A tryptophan sits on a strand beside a helix bearing isoleucine, leucine and proline, with a glutamate-rich loop nearby. This is the site on our target, an oxidized purine nucleoside triphosphate hydrolase from Spirochaetaceae, and its partner is a 94-residue helical minibinder. Every structure and outcome here is a computed estimate that experiments would have to confirm.

Target: MKRASLETSFPRSLAKSATSSPLDWSSYRPDDTAVLCFLRKPGWLLLIRKKRGLGAGKINGPGGKTEPGETPRDTAIRETREEVGLIPSEPRHQGALRFAFADGYRLEVHIFTATSWEGSLCETDEALPFWCPQEEIPYTEMWEDDILWLPAVLEGKSVEGEMFLRGDSLEFWDLRCSDDHQVG

Starting binder: MKSIKEFMKKFFGLLRALANAGLDPAIAAHPIAQLVKQKDFSLEELKEVLEEAKKYLKENPDEDEEDKEANEVVKEFIKLLEKEIEKREKEEKQ

The predicted pose of the binder on its target:
């Protein structure tokens, strides 16, 4: 009764694990900042099979770590071009997720989407790209957290949250979403 | 392999949250149904998932708008899972 009729931009709970938080998130400082940038056309999104780095062998969106002096938006554009040969036009920020791994690594990931781009799709040393029907997203080959937030992103919501992983196993999550109010 | 109960615990909360975020029930149910279809579940394990979803509806009657919306998503998930089970049962006869 009080959810969708309230227009505000403050986040609502999206998914929350029953487990206790494994760390104090108020002191969280990322070791790296990275992006994911999902290119979309009606009914489809561009995914990659990652060849190197964290998550090699998994399916993910195009993306990578920021470099000094970049905004996350700059990173989304550069990494997409480097990984799959496409240059997103006006990628839209749709999330910020804070990851902590059991080995101590901390990664903050910003989520972008884009519906227009230049360039030609190509396989690179970093990634094997493919267009995926939105109804056939292979969640079993992706990080365990993706199914918790990607559906909301694909429906136009913005997401935020904290997640803890031990290896490939997701052990804690606290995710929130908000309506994505685009102002032209 | 994770127990069916543990597997489903992650997703009932998500189904509820997606319903409360205003996603159409069929759209909200589809990713979870797709994940279930992609897992290496036996036909018997799929039937356990179906029973857990039906149990959820029994244990969470429509007491307020939040429950009602979540239950509509669970009902859509049940429909999708019943189709998959029927498909696999037909394939086993062939």
């Amino acid at each position: 009764m009080k959810r969708a009729s309230l227009e505000t931009s403050f986040p609502r709970s999206l998914a929350k694990s029953a487990t206790s938080s494994p760390l104090d998130w108020s002191s969280y400082r990322p070791d790296d900042t990275a992006v994911l940038c999902f290119l979309r056309k009606p009914g489809w999104l561009l995914l990659i099979r990652k060849k190197r780095g964290l998550g090699a062998g998994k399916i993910n969106g195009p993306g990578g770590k920021t470099e000094p002096g970049e905004t996350p938006r700059d990173t989304a554009i550069r990494e997409t071009r480097e990984e799959v040969g496409l240059i997103p036009s006006e990628p839209r920020h749709q999330g910020a997720l804070r990851f902590a791994f059991a080995d101590g690594y901390r990664l903050e990931v910003h989520i972008f989407t884009a519906t227009s781009w230049e360039g030609s799709l190509c396989e690179t040393d970093e990634a094997l790209p493919f267009w995926c029907p939105q109804e056939e997203i292979p969640y079993t080959e992706m990080w365990e957290d993706d199914i918790l937030w990607l559906p909301a992103v694909l429906e136009g919501k913005s997401v935020e949250g904290e997640m803890f992983l031990r290896g490939d196993s997701l052990e804690f999550w606290d995710l929130r979403c908000s309506d994505d109010h685009q102002v032209g | 392999m994770k127990s069916i109960k543990e597997f489903m615990k992650k997703f009932f909360g998500l189904l509820r949250a997606l319903a409360n975020a205003g996603l159409d029930p069929a759209i909200a149910a589809h990713p979870i149904a797709q994940l279930v279809k992609q897992k290496d579940f036996s036909l018997e394990e799929l039937k356990e998932v179906l029973e857990e979803a039906k149990k959820y509806l029994k244990e969470n009657p429509d007491e307020d708008e939040e429950d009602k919306e979540a239950n509509e998503v669970v009902k859509e998930f049940i429909k999708l899972l019943e189709k998959e089970i029927e498909k696999r049962e037909k394939e086993e006869k062939q």

At the start, the binder's first two helices meet the target, with L14, P31 and L35 gathered around target I147. Each variant mutates the working design, the best binder so far, and is compared with it.

Q: What does L23A do?

A: It ranks far lower. Binder L23, in the loop between those helices, rests against target E155. With alanine the complex cannot be placed reliably, suggesting that leucine's bulk helps seat the loop.

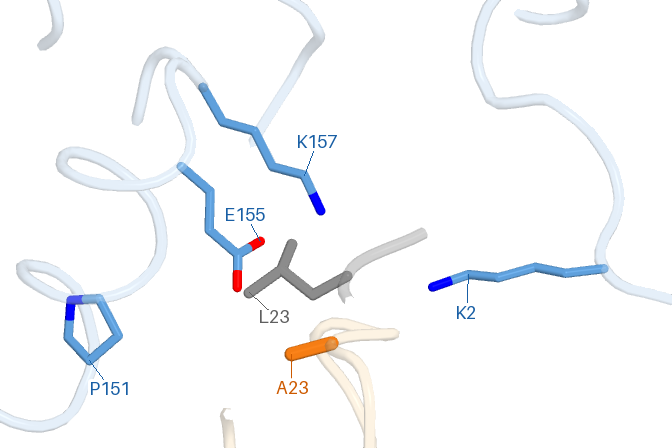
L23A near target P151, E155 and K157, with the old side chain gray, the new one orange and the target blue. Throughout, dashed lines are the polar contacts of just the one model drawn; the text goes by what most predictions agree on, which may be fewer bonds.

Q: How does L35M fare?

A: The modelled interaction gets weaker. L35, on the binder's second helix, touches target T140 and I147, while methionine yields no dependable pose. It is also hydrophobic, so the branched shape may matter.

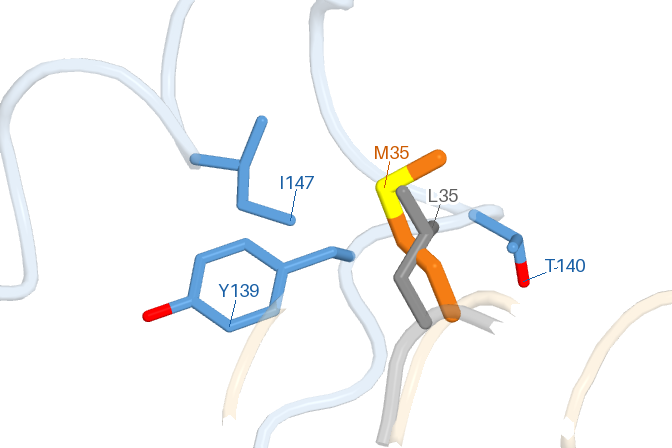
L35M beside target Y139, T140 and I147.

Q: What about L23K with Q38D?

A: The predicted effect is strongly negative, and the binding position becomes uncertain. Binder Q38, on the second helix, hydrogen bonds to the backbone of target I137 and Y139. Aspartate is shorter and lacks the amide donor, while lysine puts a charge where L23 touched target E155. Either could be responsible.

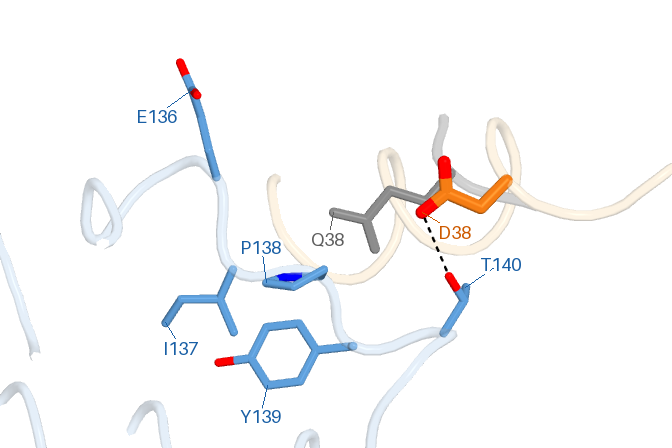
Q38D beside target E136 through T140.

Q: And L14F with L35D?

A: This pair ranks lower. Binder L14, on the first helix, nestles against target I147 and L148. Phenylalanine may crowd that spot, and aspartate brings charge to L35's contact with target I147, but there is no reliable structure to check either idea.

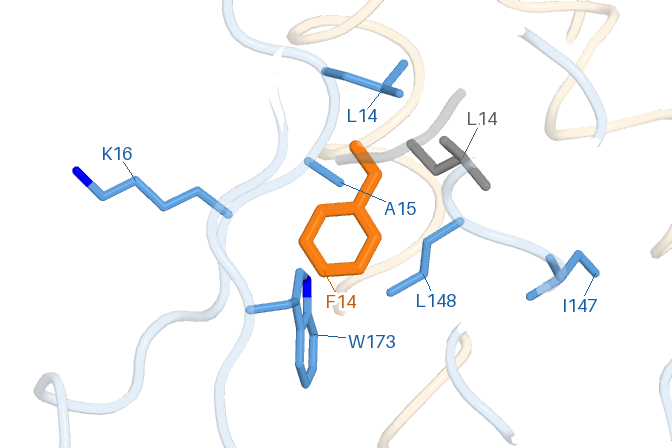
L14F, overlaid on the earlier pose, near target I147, L148 and W173.

Q: What happens with K10R and Q38R?

A: The variant is predicted to be highly deleterious and has no settled pose. Binder K10 only grazes target E144, and arginine preserves its charge. Replacing Q38 looks more disruptive, since a long cation may not reproduce its backbone hydrogen bonds.

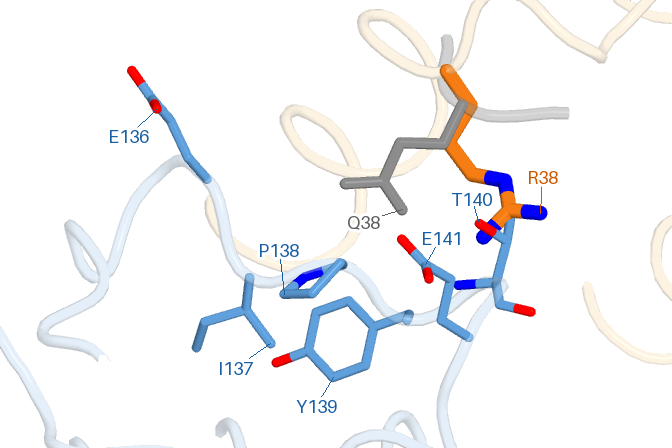
Q38R, overlaid on the earlier pose, beside target E136 through E141.

Q: Where does F11Y with P31I rank?

A: Far lower. Binder F11 has no lasting target contact, whereas P31, on the second helix, fits among target Y139, I147 and P151. The variant cannot be positioned confidently. Proline's compact ring may suit that space, though the tyrosine could also contribute.

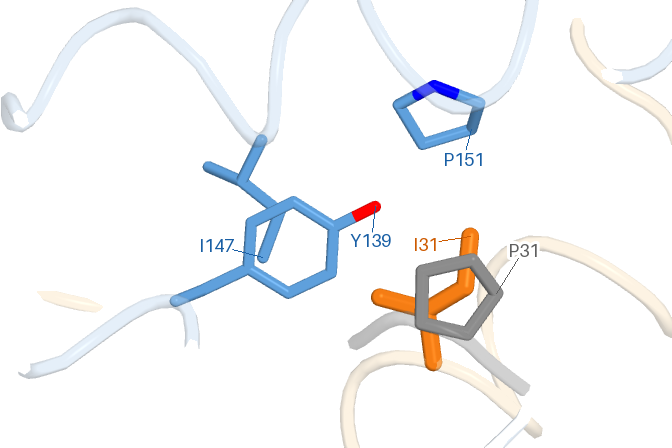
P31I among target Y139, I147 and P151.

Q: What comes of K2R with A21L?

A: The modelled interaction gets much stronger, and both mutations enter the working design. Binder position 2 stays clear of the target. On the first helix, A21 only brushes target R12, K157 and C177, but leucine lies against A15, L175 and C177, plausibly filling vacant hydrophobic space.

Elsewhere, binder L14 reaches target W173, L18 meets target L148, and K10 hydrogen bonds to the target's L170 backbone, while I32 loses its hold on target I147.

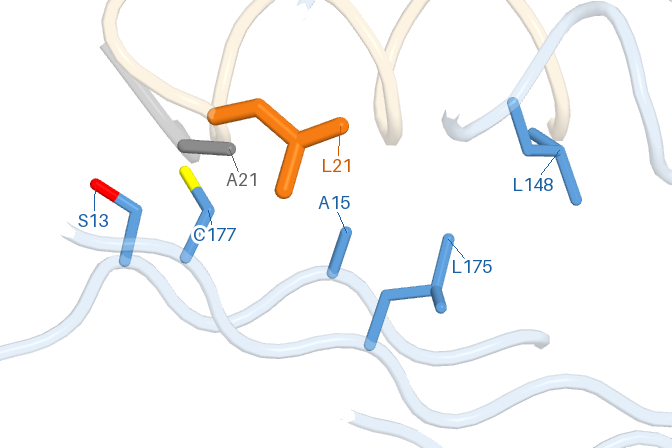
A21L near target A15, L175 and C177, with the old binder overlaid on the new pose.

Q: What is the effect of L21A with P31A?

A: The variant ranks far lower, with no trustworthy pose. Alanines offer less surface where binder L21 met target A15, L175 and C177 and where P31 met Y139, I147 and P151. Their shares of the loss cannot be separated.

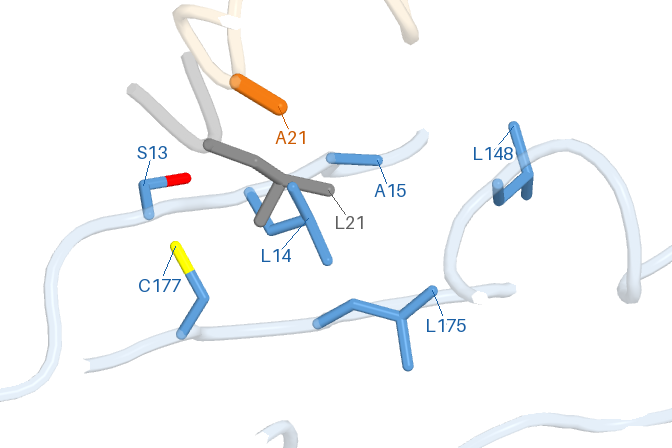
L21A near target A15, L175 and C177.

Q: How about L21Q with I27N?

A: The predicted effect is strongly negative. Binder Q21 hydrogen bonds to the target's L148 backbone and still touches C177, but gives up A15 and L175. On the second helix, N27 retains isoleucine's contact with target E155 and adds a hydrogen bond. Binder L35 and K39 also lose target Y139 and T140, respectively. The new bonds apparently cannot repay the lost packing.

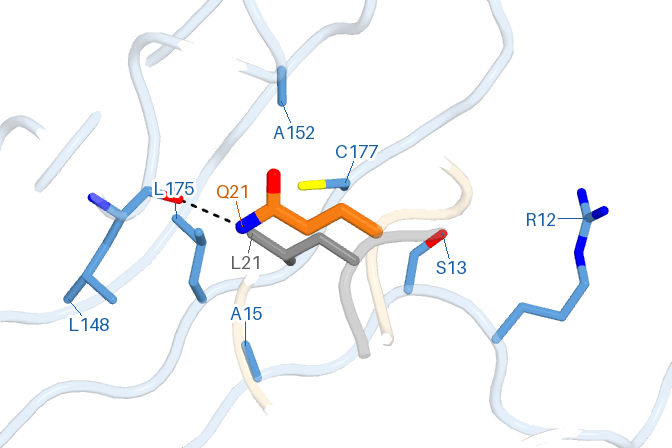
L21Q near target A15, L148, L175 and C177.

Q: What do P31Y and Q34H do together?

A: They rank far lower, leaving the pose unresolved. Tyrosine may be too large for the binder proline's niche by target I147. Histidine replaces binder Q34, which hydrogen bonds to the target's E135 backbone and touches E136.

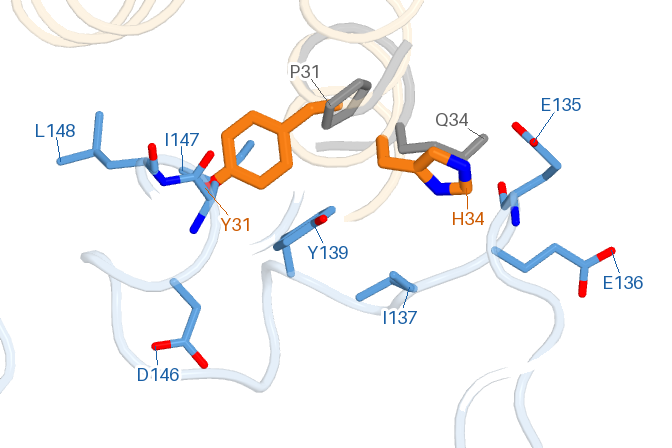
P31Y and Q34H, overlaid on the earlier pose, near target E135, E136, Y139 and I147.

Q: And Q38V with K39Q?

A: The modelled interaction gets much weaker, and no convincing arrangement emerges. Binder Q38 now bonds to the backbone of target I137, Y139 and T140, which valine's side chain cannot do. Binder K39, which leans on target T140, changes too, so the cause is unsettled.

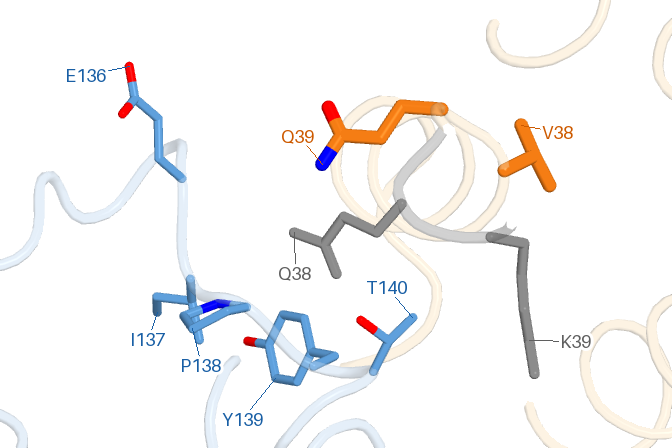
Q38V and K39Q, overlaid on the earlier pose, beside target E136 through T140.

Q: What does Q38E do alone?

A: It is predicted to be highly deleterious. Glutamate still touches target P138 and T140 and hydrogen bonds to T140, but the bonds to the I137 and Y139 backbone vanish, as does binder Q34's bond to target E135. The two side chains are similar in size, so this points to glutamine's neutral amide, which can both donate and accept hydrogen bonds.

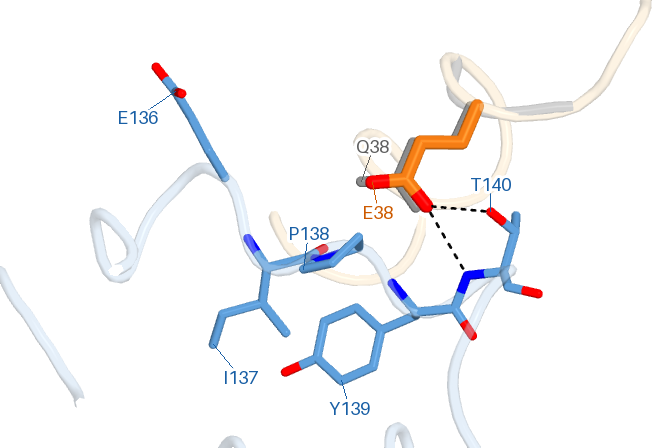
Q38E beside target I137, P138, Y139 and T140.

Q: How does L14I compare?

A: It ranks higher and joins the working design. Isoleucine keeps leucine's contacts with target I147 and L148 but leaves W173, and binder L35 loses target Y139 and T140. These changes do not explain the gain.

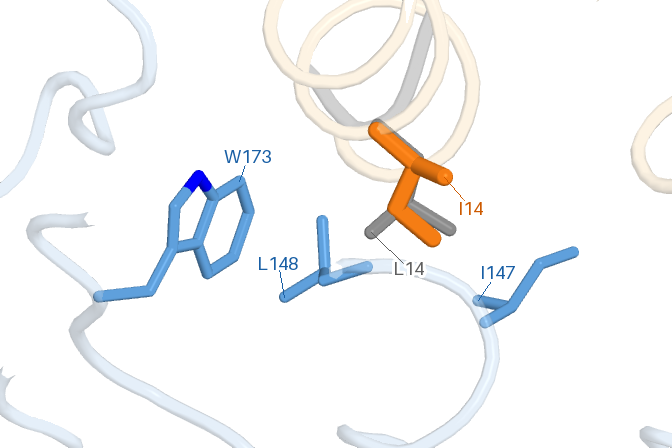
L14I near target I147, L148 and W173.

Q: What about G13E with H30K?

A: The predicted effect is positive, and both carry forward. On the binder's first helix, G13 hardly reaches target W173, whereas glutamate lies against it and hydrogen bonds to the target's A18 backbone. On the second, lysine keeps histidine's contact with target E135 and adds a salt bridge. Either could help. Meanwhile, binder Q34 gains contact with target E136, and L21 slips off target L175.

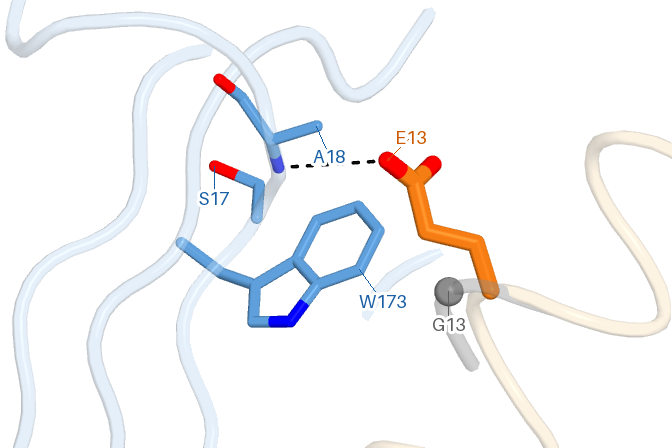
G13E near target S17, A18 and W173.

Q: What follows from A17M, L21V and K30L?

A: The trio ranks far lower. Binder M17 presses against target L14, A15 and L148, a region alanine only skimmed. V21 trades target A15 and C177 for L14, A152 and K157, and L30 touches target E135 without a salt bridge. Binder E13 loses target A18 and W173, and L18 loses target L148, suggesting that the first helix sits differently.

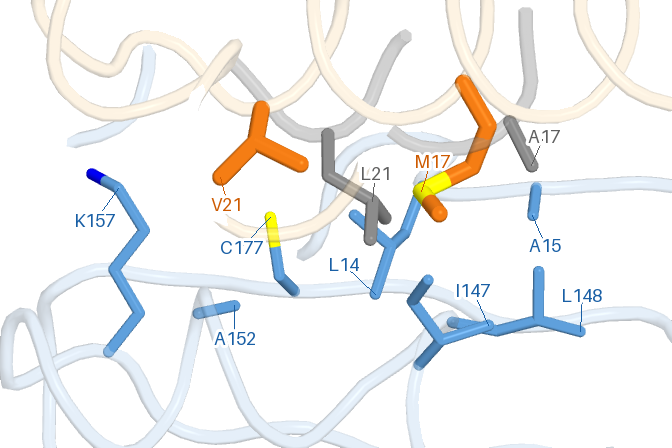
L21V and A17M near target L14, A15, L148, A152 and K157.

Q: How do I14Q, P31D and I32V fare?

A: The modelled interaction gets much weaker. Binder Q14 still meets target I147 and L148, but D31 holds only P151, losing Y139 and I147. Position 32 remains marginal, and binder E13 loses its bond to target A18. Polar groups probably suit this hydrophobic patch poorly.

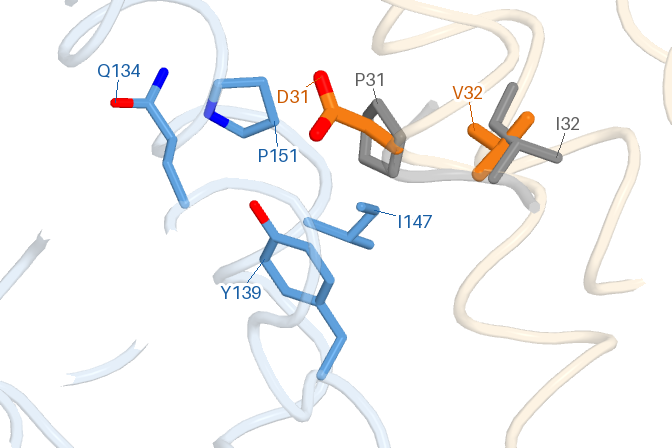
P31D and I32V near target Y139, I147 and P151.

Q: What happens with I32V, Q34I and E44D?

A: They are predicted to be beneficial, and the working design takes all three. Binder I34 lies against target E135 and Y139, where glutamine touched E136. Nonpolar contact with the tyrosine may help, though it is not tested alone. V32, like isoleucine, just grazes target I147, and position 44, on the third helix, stays off the interface. Binder L21 regains target L175, while E13 loses its bond to target A18.

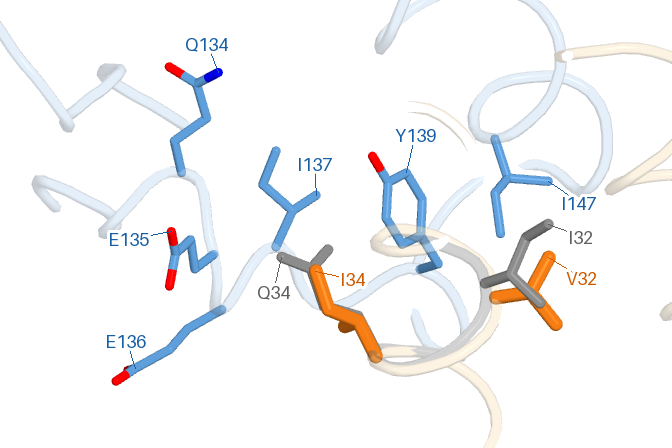
Q34I and I32V near target E135, E136, Y139 and I147.

Q: And I27A with E86K?

A: The pair is predicted to be neutral and is not adopted. Binder A27 touches target E155 as isoleucine did, and position 86, on the fourth helix, makes no steady contact. Binder L21 loses a backbone hydrogen bond to target S13 at little apparent cost.

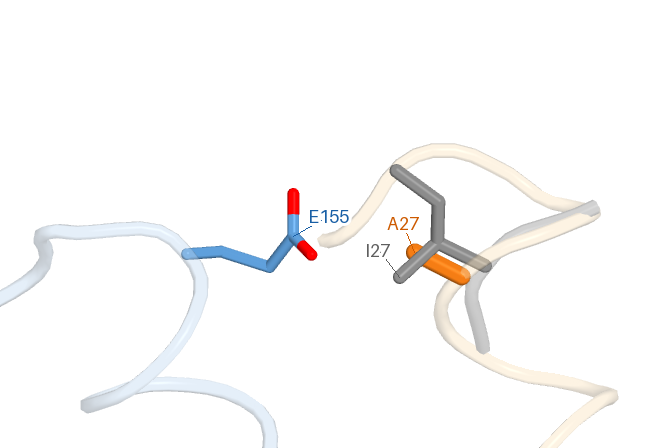
I27A beside target E155.

The best design carries K2R, G13E, L14I, A21L, H30K, I32V, Q34I and E44D. It ranks far above the start, with a confidently predicted interface.

Final binder: MRSIKEFMKKFFEILRALANLGLDPAIAAKPVAILVKQKDFSLDELKEVLEEAKKYLKENPDEDEEDKEANEVVKEFIKLLEKEIEKREKEEKQ

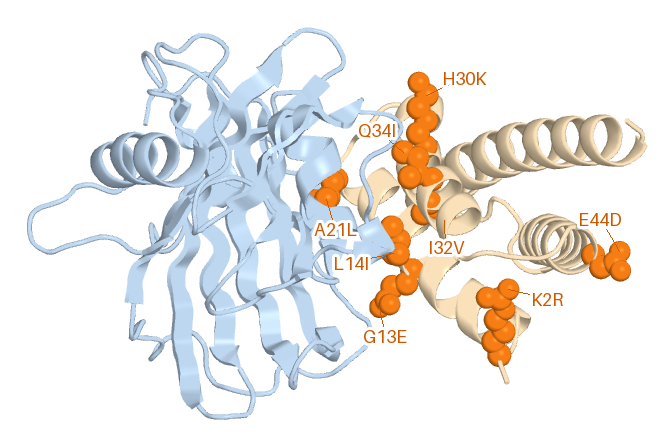
The final complex, with the target pale blue, the binder pale orange and the mutated side chains as orange spheres.

The predictions favor a binder that covers the target's I147, L148 and P151 with well-fitted nonpolar side chains: isoleucine at 14, proline at 31 and leucines at 18, 23 and 35. Leucine at 21 extends that cover to target A15, L175 and C177, and isoleucine at 34 to Y139.

Among polar residues, the clearest preference is glutamine at 38, bonding to the target's backbone at I137, Y139 and T140. Binder K10 and K30 pair with target E144 and E135, and E13 rests against target W173, although none is tested alone. Position 27 tolerates a small side chain.

The models argue against replacing Q38, shrinking L23 or swapping L35 for methionine. Combined mutations also caution against altering P31 or L21, or putting polar groups on the hydrophobic patch, even when they add hydrogen bonds.